# Swapping residues in an antibody Fv against a Hydrogenimonas nucleotidyltransferase

The starting design was an antibody Fv modelled against a nucleotidyltransferase family protein from Hydrogenimonas. All structures and effects described here came from structure prediction, and no binding was measured.

Target sequence: MAYLKSIKPDLKKKGIVTIALFGSYAKGDTSVYSDIDIAIKKEREFLKRFSPYDYFSTLNALRNDLVRHFHRPVDIFDLDSASPIKNIIEKEMIDA

Starting design: VH: EVQLQQSGPELVKPGASVKVSCKASGYTSRYYEMYWVKQSHGKSLEWIGYIIPVYGLISYNQKFKGKATLTVDKSSSTAFMHLNSLTSEDSAVYYCARLRLAIDNRDDYWGQGTSVTVSS VL: DIVLTQSPASLAVSLGQRATISCKASQSVTLGVTSDLNWYQQKPGQPPKLLIYAAFPLQSAIPARFSGSGSGTDFTLNIHPVQEEDAATYYCQQSYGNTMTFGGGTKLEIK

Binder residues are labelled heavy or light and numbered sequentially along each chain. Heavy CDR-H3 lay along the target strand from Asp75 to Phe77, with a backbone hydrogen bond between heavy Ile103 and target Ile76. CDR-H1 reached target Asp37, and CDR-H2 covered target Pro84, Ile85 and Ile88. The light chain rested mainly on a helical patch around target Pro52, Tyr55 and Phe56.

## 1. Heavy Arg30Lys/light Val33Gly

Predicted affinity was about unchanged by heavy Arg30Lys/light Val33Gly, so the starting design stayed. Lysine preserved the salt bridge to target Asp37. Glycine gave up valine's packing against target Lys42, Phe46, Leu47, Pro52 and Tyr55, but new hydrogen bonds from light Gly32 and Thr34 to target Lys42 may have compensated.

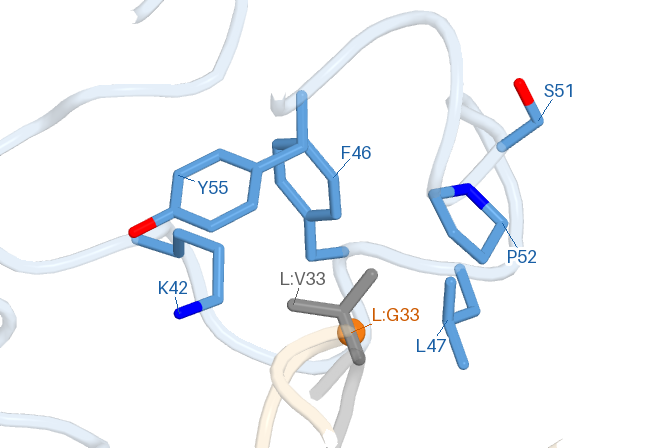
Light Val33Gly, with the old side chain gray, the new residue orange and target residues, including Lys42, Leu47 and Tyr55, blue. In every panel, a dashed line is a polar contact in that particular model; the text goes by what most predictions agree on, which may be fewer bonds.

## 2. Heavy Ser29Phe

Heavy Ser29Phe made predicted binding far weaker than in the starting design. Serine had no consistent target contact, and the variant could not be placed reliably. Lost contacts did not explain this, although the bulky ring may have disturbed CDR-H1.

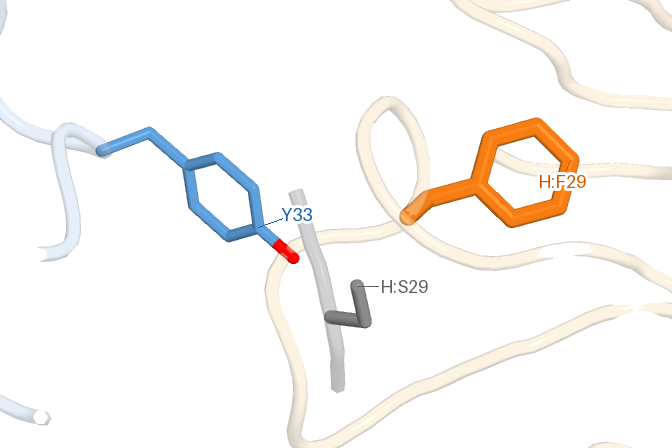
Heavy Ser29Phe overlaid on the earlier pose, near target Tyr33.

## 3. Heavy Ser29Phe/light Val33Gly

With heavy Ser29Phe/light Val33Gly, predicted affinity fell far below that of the starting design. No dependable pose emerged. The phenylalanine had done similar damage alone, so the cost of removing valine's packing could not be judged.

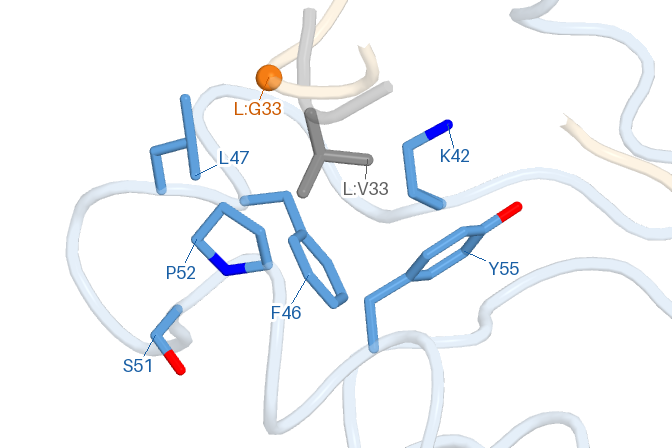
Light Val33Gly overlaid on the earlier pose, near target Lys42, Phe46 and Tyr55.

## 4. Light Phe56Trp

Light Phe56Trp was predicted to be harmful to the starting design. The original ring lay against target Pro52, Tyr53 and Phe56, whereas the variant's placement was uncertain. The larger indole may have fitted that helical surface poorly.

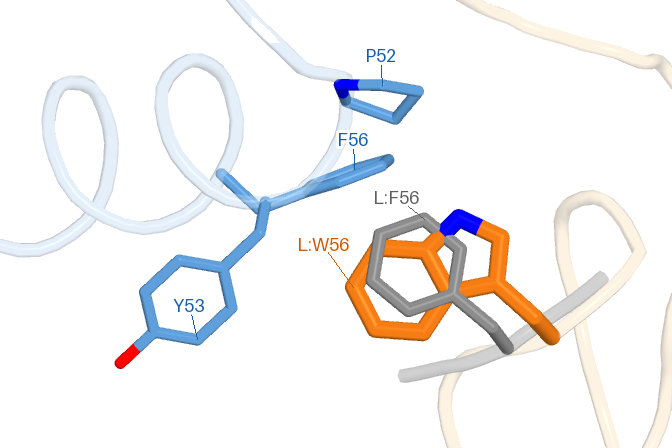
Light Phe56Trp beside target Pro52, Tyr53 and Phe56.

## 5. Light Thr34Val/Asp36His

Light Thr34Val/Asp36His raised predicted affinity, and this variant became the best design so far. Valine kept threonine's contact with target Tyr55 and exchanged target Phe56 for Ser81. Where aspartate had only grazed target Ala82, histidine packed against it and hydrogen-bonded to its backbone. Light Tyr96 also gained contact with that alanine. Removing a hydroxyl and a negative charge may have eased burial, but neither swap was tested alone.

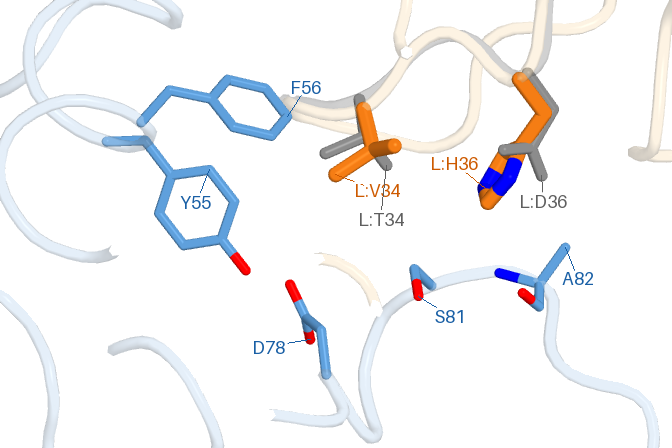
Light Thr34Val/Asp36His with target Tyr55, Phe56, Ser81 and Ala82.

## 6. Heavy Ser29Phe/light Val33Gly

Added to the new best design, heavy Ser29Phe/light Val33Gly made predicted binding much weaker. The complex again lacked a reliable pose. Heavy Ser29 had lain just within reach of target Asp35 and Asp75, a polar setting probably better suited to a hydroxyl than a ring.

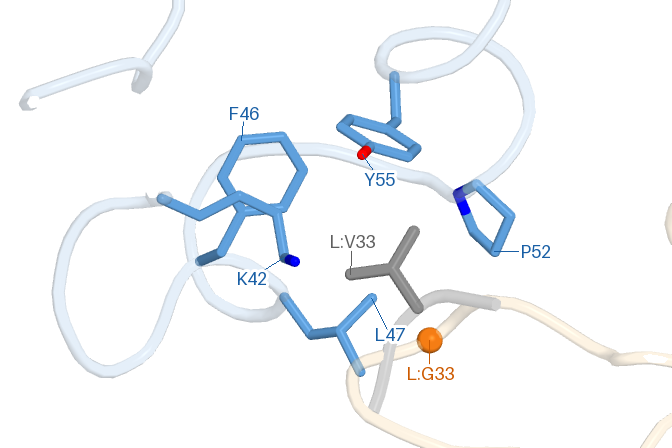
Light Val33Gly superimposed on the earlier pose, beside target Leu47, Pro52 and Tyr55.

## 7. Heavy Tyr55Glu/Leu101Trp

Heavy Tyr55Glu/Leu101Trp lowered predicted affinity relative to variant 5. Tyrosine had covered target Ile85, Ile88 and Glu92 and hydrogen-bonded to the last; glutamate retained only the Ile88 contact. Tryptophan kept leucine's contact with target Phe77 and added Ile85, but the pose shifted. Either an acid near target Glu92 or extra bulk in CDR-H3 could have been responsible.

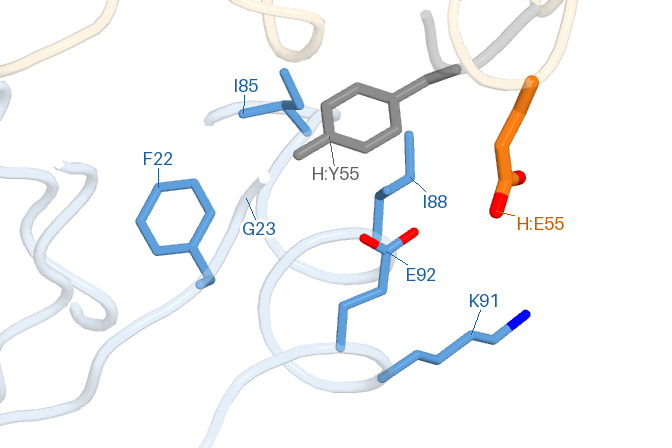
Heavy Tyr55Glu with target Ile85, Ile88 and Glu92.

## 8. Heavy Ala102Met/light Val33Asn

The pair heavy Ala102Met/light Val33Asn was predicted to be very harmful to variant 5, and gave no trustworthy pose. Methionine may have crowded target Asp75 and Phe77, where alanine had fitted. Asparagine, meanwhile, brought a polar amide to valine's largely nonpolar site.

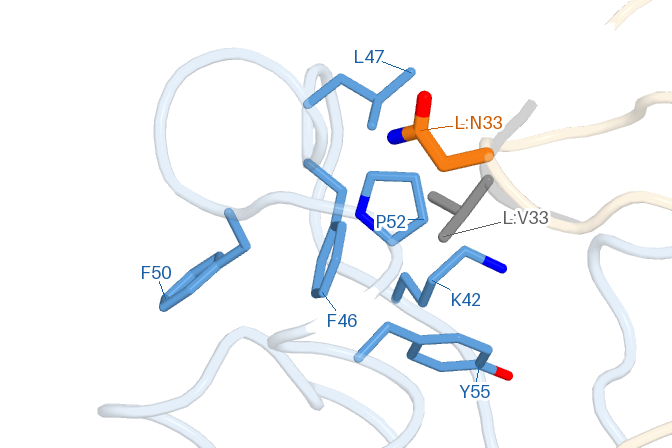
Light Val33Asn overlaid on the earlier pose, near target Phe46, Leu47 and Pro52.

## 9. Heavy Arg106Pro/light Val33Leu

With heavy Arg106Pro/light Val33Leu, predicted binding was weaker than in variant 5. Leucine kept valine's partners, and neither residue at heavy 106 made lasting target contact. However, heavy Asp104 lost its packing against target Arg63, as did light Val34 against target Tyr55. Either swap may have distorted its own loop.

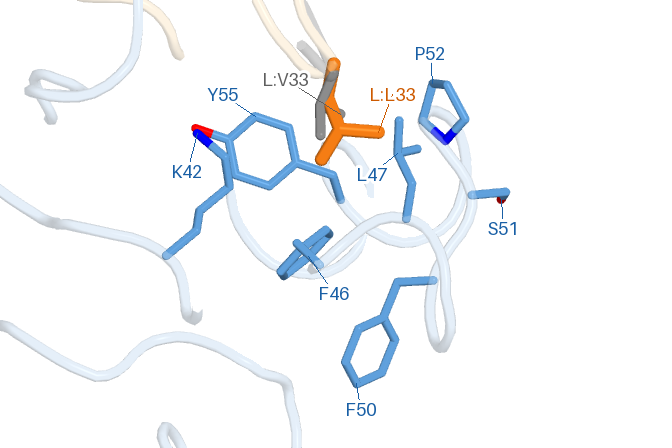
Light Val33Leu among target Lys42, Phe46, Leu47, Pro52 and Tyr55.

## 10. Heavy Ser29Phe

When heavy Ser29Phe alone was made in variant 5, predicted affinity fell sharply. Serine's glancing contacts with target Asp35 and Asp75 gave way to an unresolved pose. This repeated result suggested that the position had little room for a ring.

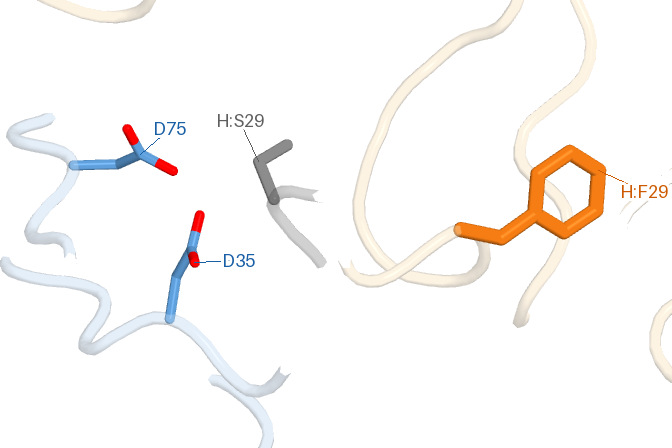
Heavy Ser29Phe superimposed on the earlier pose, near target Asp35 and Asp75.

## 11. Heavy Tyr31Glu/Asn105Leu

Heavy Tyr31Glu/Asn105Leu left predicted binding far weaker than in variant 5. Tyrosine had packed against target Phe22, Asp37 and Phe77. Glutamate instead reached target Gly23 and Ser24, with its charge close to Asp37 and probably repelled. The pose shifted, and leucine, replacing an asparagine that had only brushed target Arg63, took over heavy Ile103's backbone bond to target Ile76. The new contacts apparently did not repay those lost.

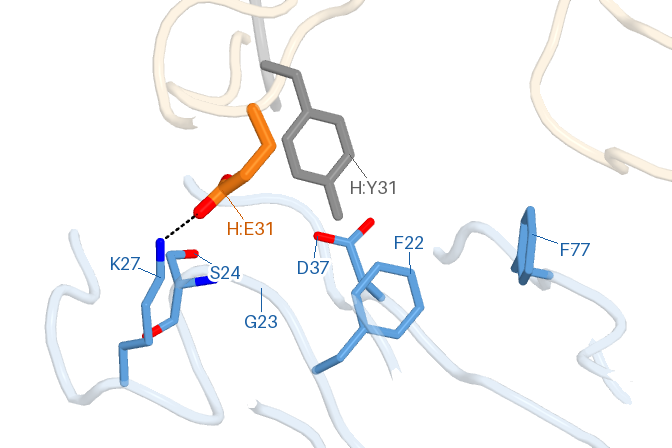
Heavy Tyr31Glu with target Phe22, Ser24, Asp37 and Phe77.

## 12. Heavy Leu101Ala

The single swap heavy Leu101Ala was predicted to be harmful to variant 5. Alanine still touched target Phe77, but heavy Ile103 no longer did, and light His36 lost its hydrogen bond to target Ala82. Leucine's volume may have helped seat the wider interface.

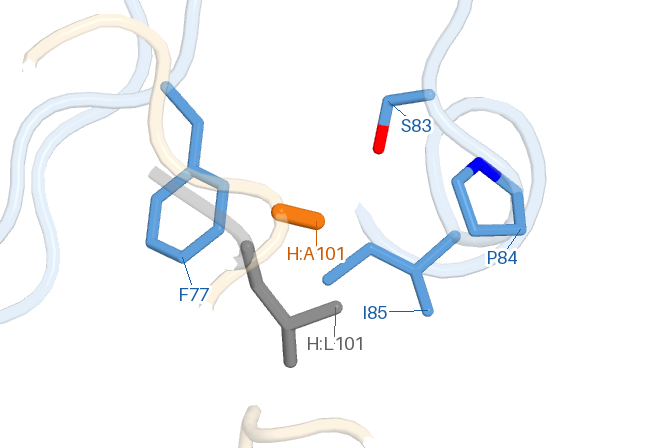
Heavy Leu101Ala beside target Phe77, Pro84 and Ile85.

## 13. Heavy Tyr50Glu

Heavy Tyr50Glu was predicted to be harmless but brought no gain, so variant 5 remained the best design so far. Tyrosine had merely skimmed target Pro84, and glutamate made no persistent contact. There was probably little to lose at this position.

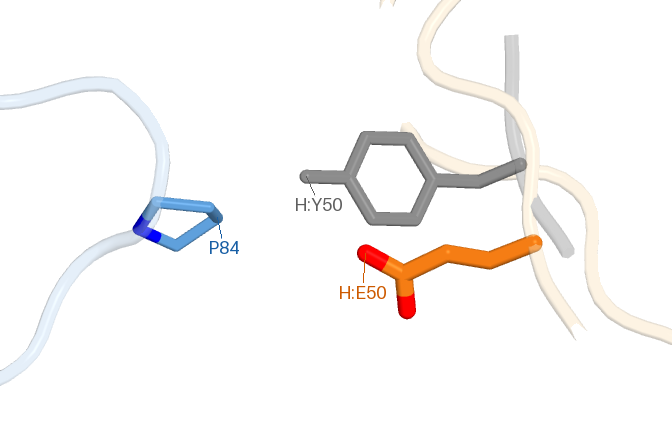
Heavy Tyr50Glu near target Pro84.

## 14. Heavy Ile52Thr/light Leu31Asn

After heavy Ile52Thr/light Leu31Asn, predicted affinity fell below that of variant 5. Threonine lost isoleucine's contact with target Ile85, while asparagine only grazed target Ser81 and Ala82, which leucine had covered. Light His36 also lost its hold on target Ala82. Both swaps traded nonpolar packing for polar groups, so either could have contributed.

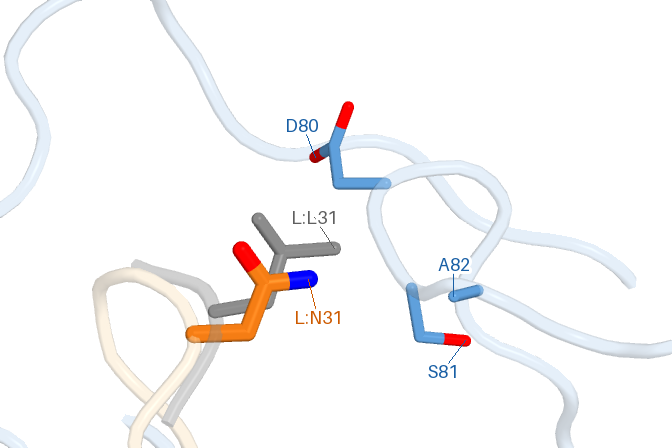
Light Leu31Asn beside target Asp80, Ser81 and Ala82.

## 15. Light Phe56Trp

In variant 5, light Phe56Trp made predicted binding much weaker. Phenylalanine had again rested on target Pro52, Tyr53 and Phe56, and tryptophan again yielded no convincing pose. Losses in both backgrounds pointed to a preference for the smaller ring.

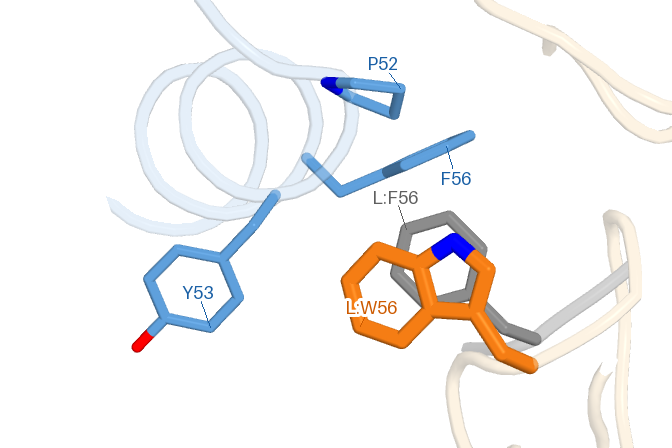
Light Phe56Trp with target Pro52, Tyr53 and Phe56.

## 16. Light Leu31Val/His36Asp

Light Leu31Val/His36Asp left predicted affinity about level with variant 5 and was not kept. Both positions withdrew to marginal contact around target Ala82, and histidine's hydrogen bond disappeared. The contacts did not explain this tolerance, which cautioned against crediting histidine alone for the earlier gain.

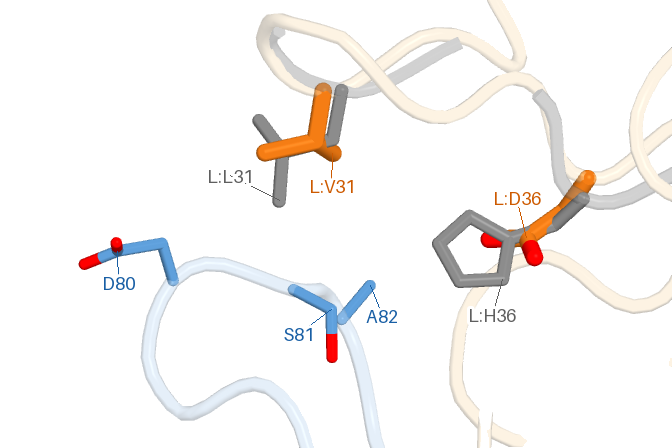
Light Leu31Val/His36Asp near target Asp80, Ser81 and Ala82.

## 17. Heavy Asp104Val

Heavy Asp104Val was predicted to be helpful, and the variant replaced variant 5 as the best design so far. Aspartate had contacted target Arg63 and hydrogen-bonded to the backbone of target Ile76, but sat near the like charge of target Asp75. Valine gave up that bond and packed against target Leu59 and Arg63. Less repulsion and more nonpolar contact probably outweighed the losses, which included heavy Ile103's packing against target Phe77 and Asp78.

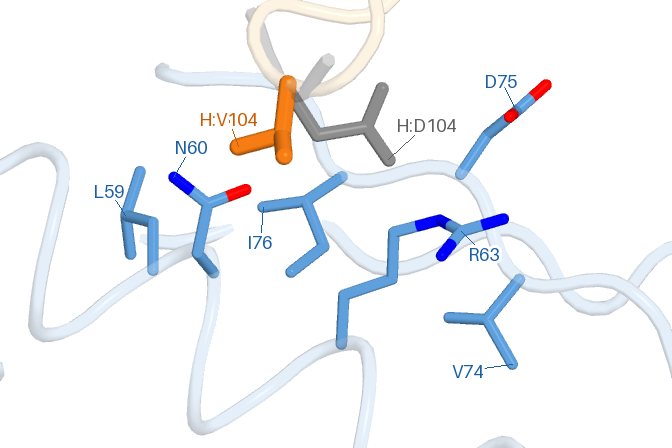
Heavy Asp104Val with target Leu59, Arg63, Asp75 and Ile76.

## 18. Light Val33Gly/Ser95Thr

With light Val33Gly/Ser95Thr, predicted binding was stronger than in variant 17, and both swaps were kept. Glycine surrendered most of valine's contacts, and threonine, like serine, only brushed target Ala82. The gains appeared elsewhere: heavy Ile103 reached target Leu59 and Asp78, and heavy Val104 reached target Phe56. A less bulky CDR-L1 may have let CDR-H3 settle, although neither swap was isolated.

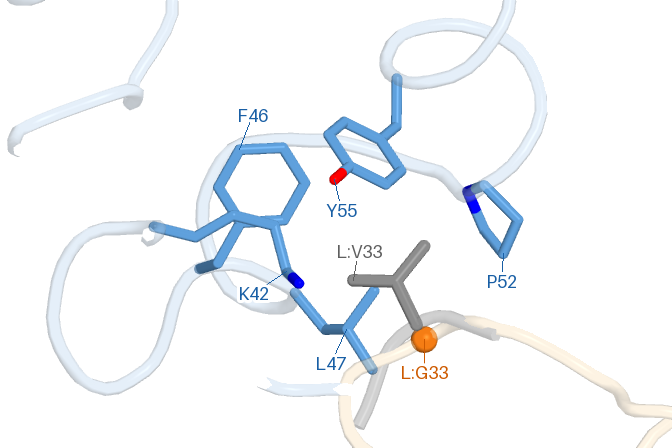
Light Val33Gly beside target Lys42, Leu47, Pro52 and Tyr55.

## What the target wants from a binder

Variant 18 was the best overall, with predicted binding far stronger than at the start and a confidently modelled interface. It carried heavy Asp104Val and light Val33Gly/Thr34Val/Asp36His/Ser95Thr.

Final design: VH: EVQLQQSGPELVKPGASVKVSCKASGYTSRYYEMYWVKQSHGKSLEWIGYIIPVYGLISYNQKFKGKATLTVDKSSSTAFMHLNSLTSEDSAVYYCARLRLAIVNRDDYWGQGTSVTVSS VL: DIVLTQSPASLAVSLGQRATISCKASQSVTLGGVSHLNWYQQKPGQPPKLLIYAAFPLQSAIPARFSGSGSGTDFTLNIHPVQEEDAATYYCQQTYGNTMTFGGGTKLEIK

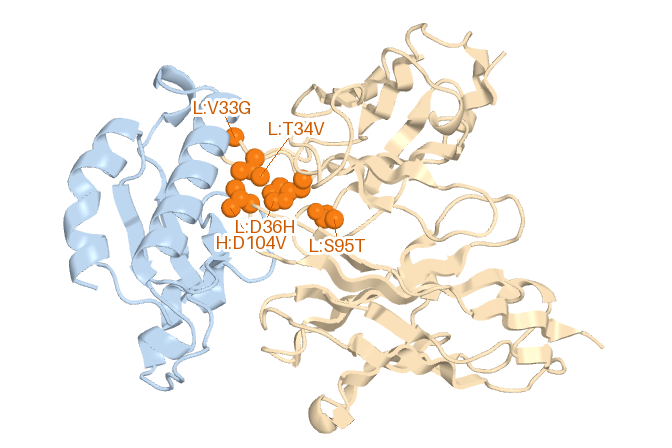
The final complex, with the target pale blue, the binder pale orange and side chains that differ from the start as orange spheres.

The predictions favored a nonpolar CDR-H3 stretch, heavy Leu101, Ala102, Ile103 and Val104, with a backbone bond to target Ile76 and packing against target Phe56, Leu59 and Phe77. Beside it, heavy Arg100 paired with target Asp75. The favored designs retained aromatic rings at heavy Tyr31, heavy Tyr55 and light Phe56, and aliphatic side chains at heavy 52 and light 31. Light Val34 and His36 were favored as a pair, as were light Gly33 and Thr95.

The clearest things to avoid, according to the predictions, were phenylalanine at heavy 29, tryptophan at light 56 and alanine at heavy 101. Acidic side chains near target Asp75, Asp37 or Glu92 also appeared unfavorable, although the evidence for the last two came only from paired swaps.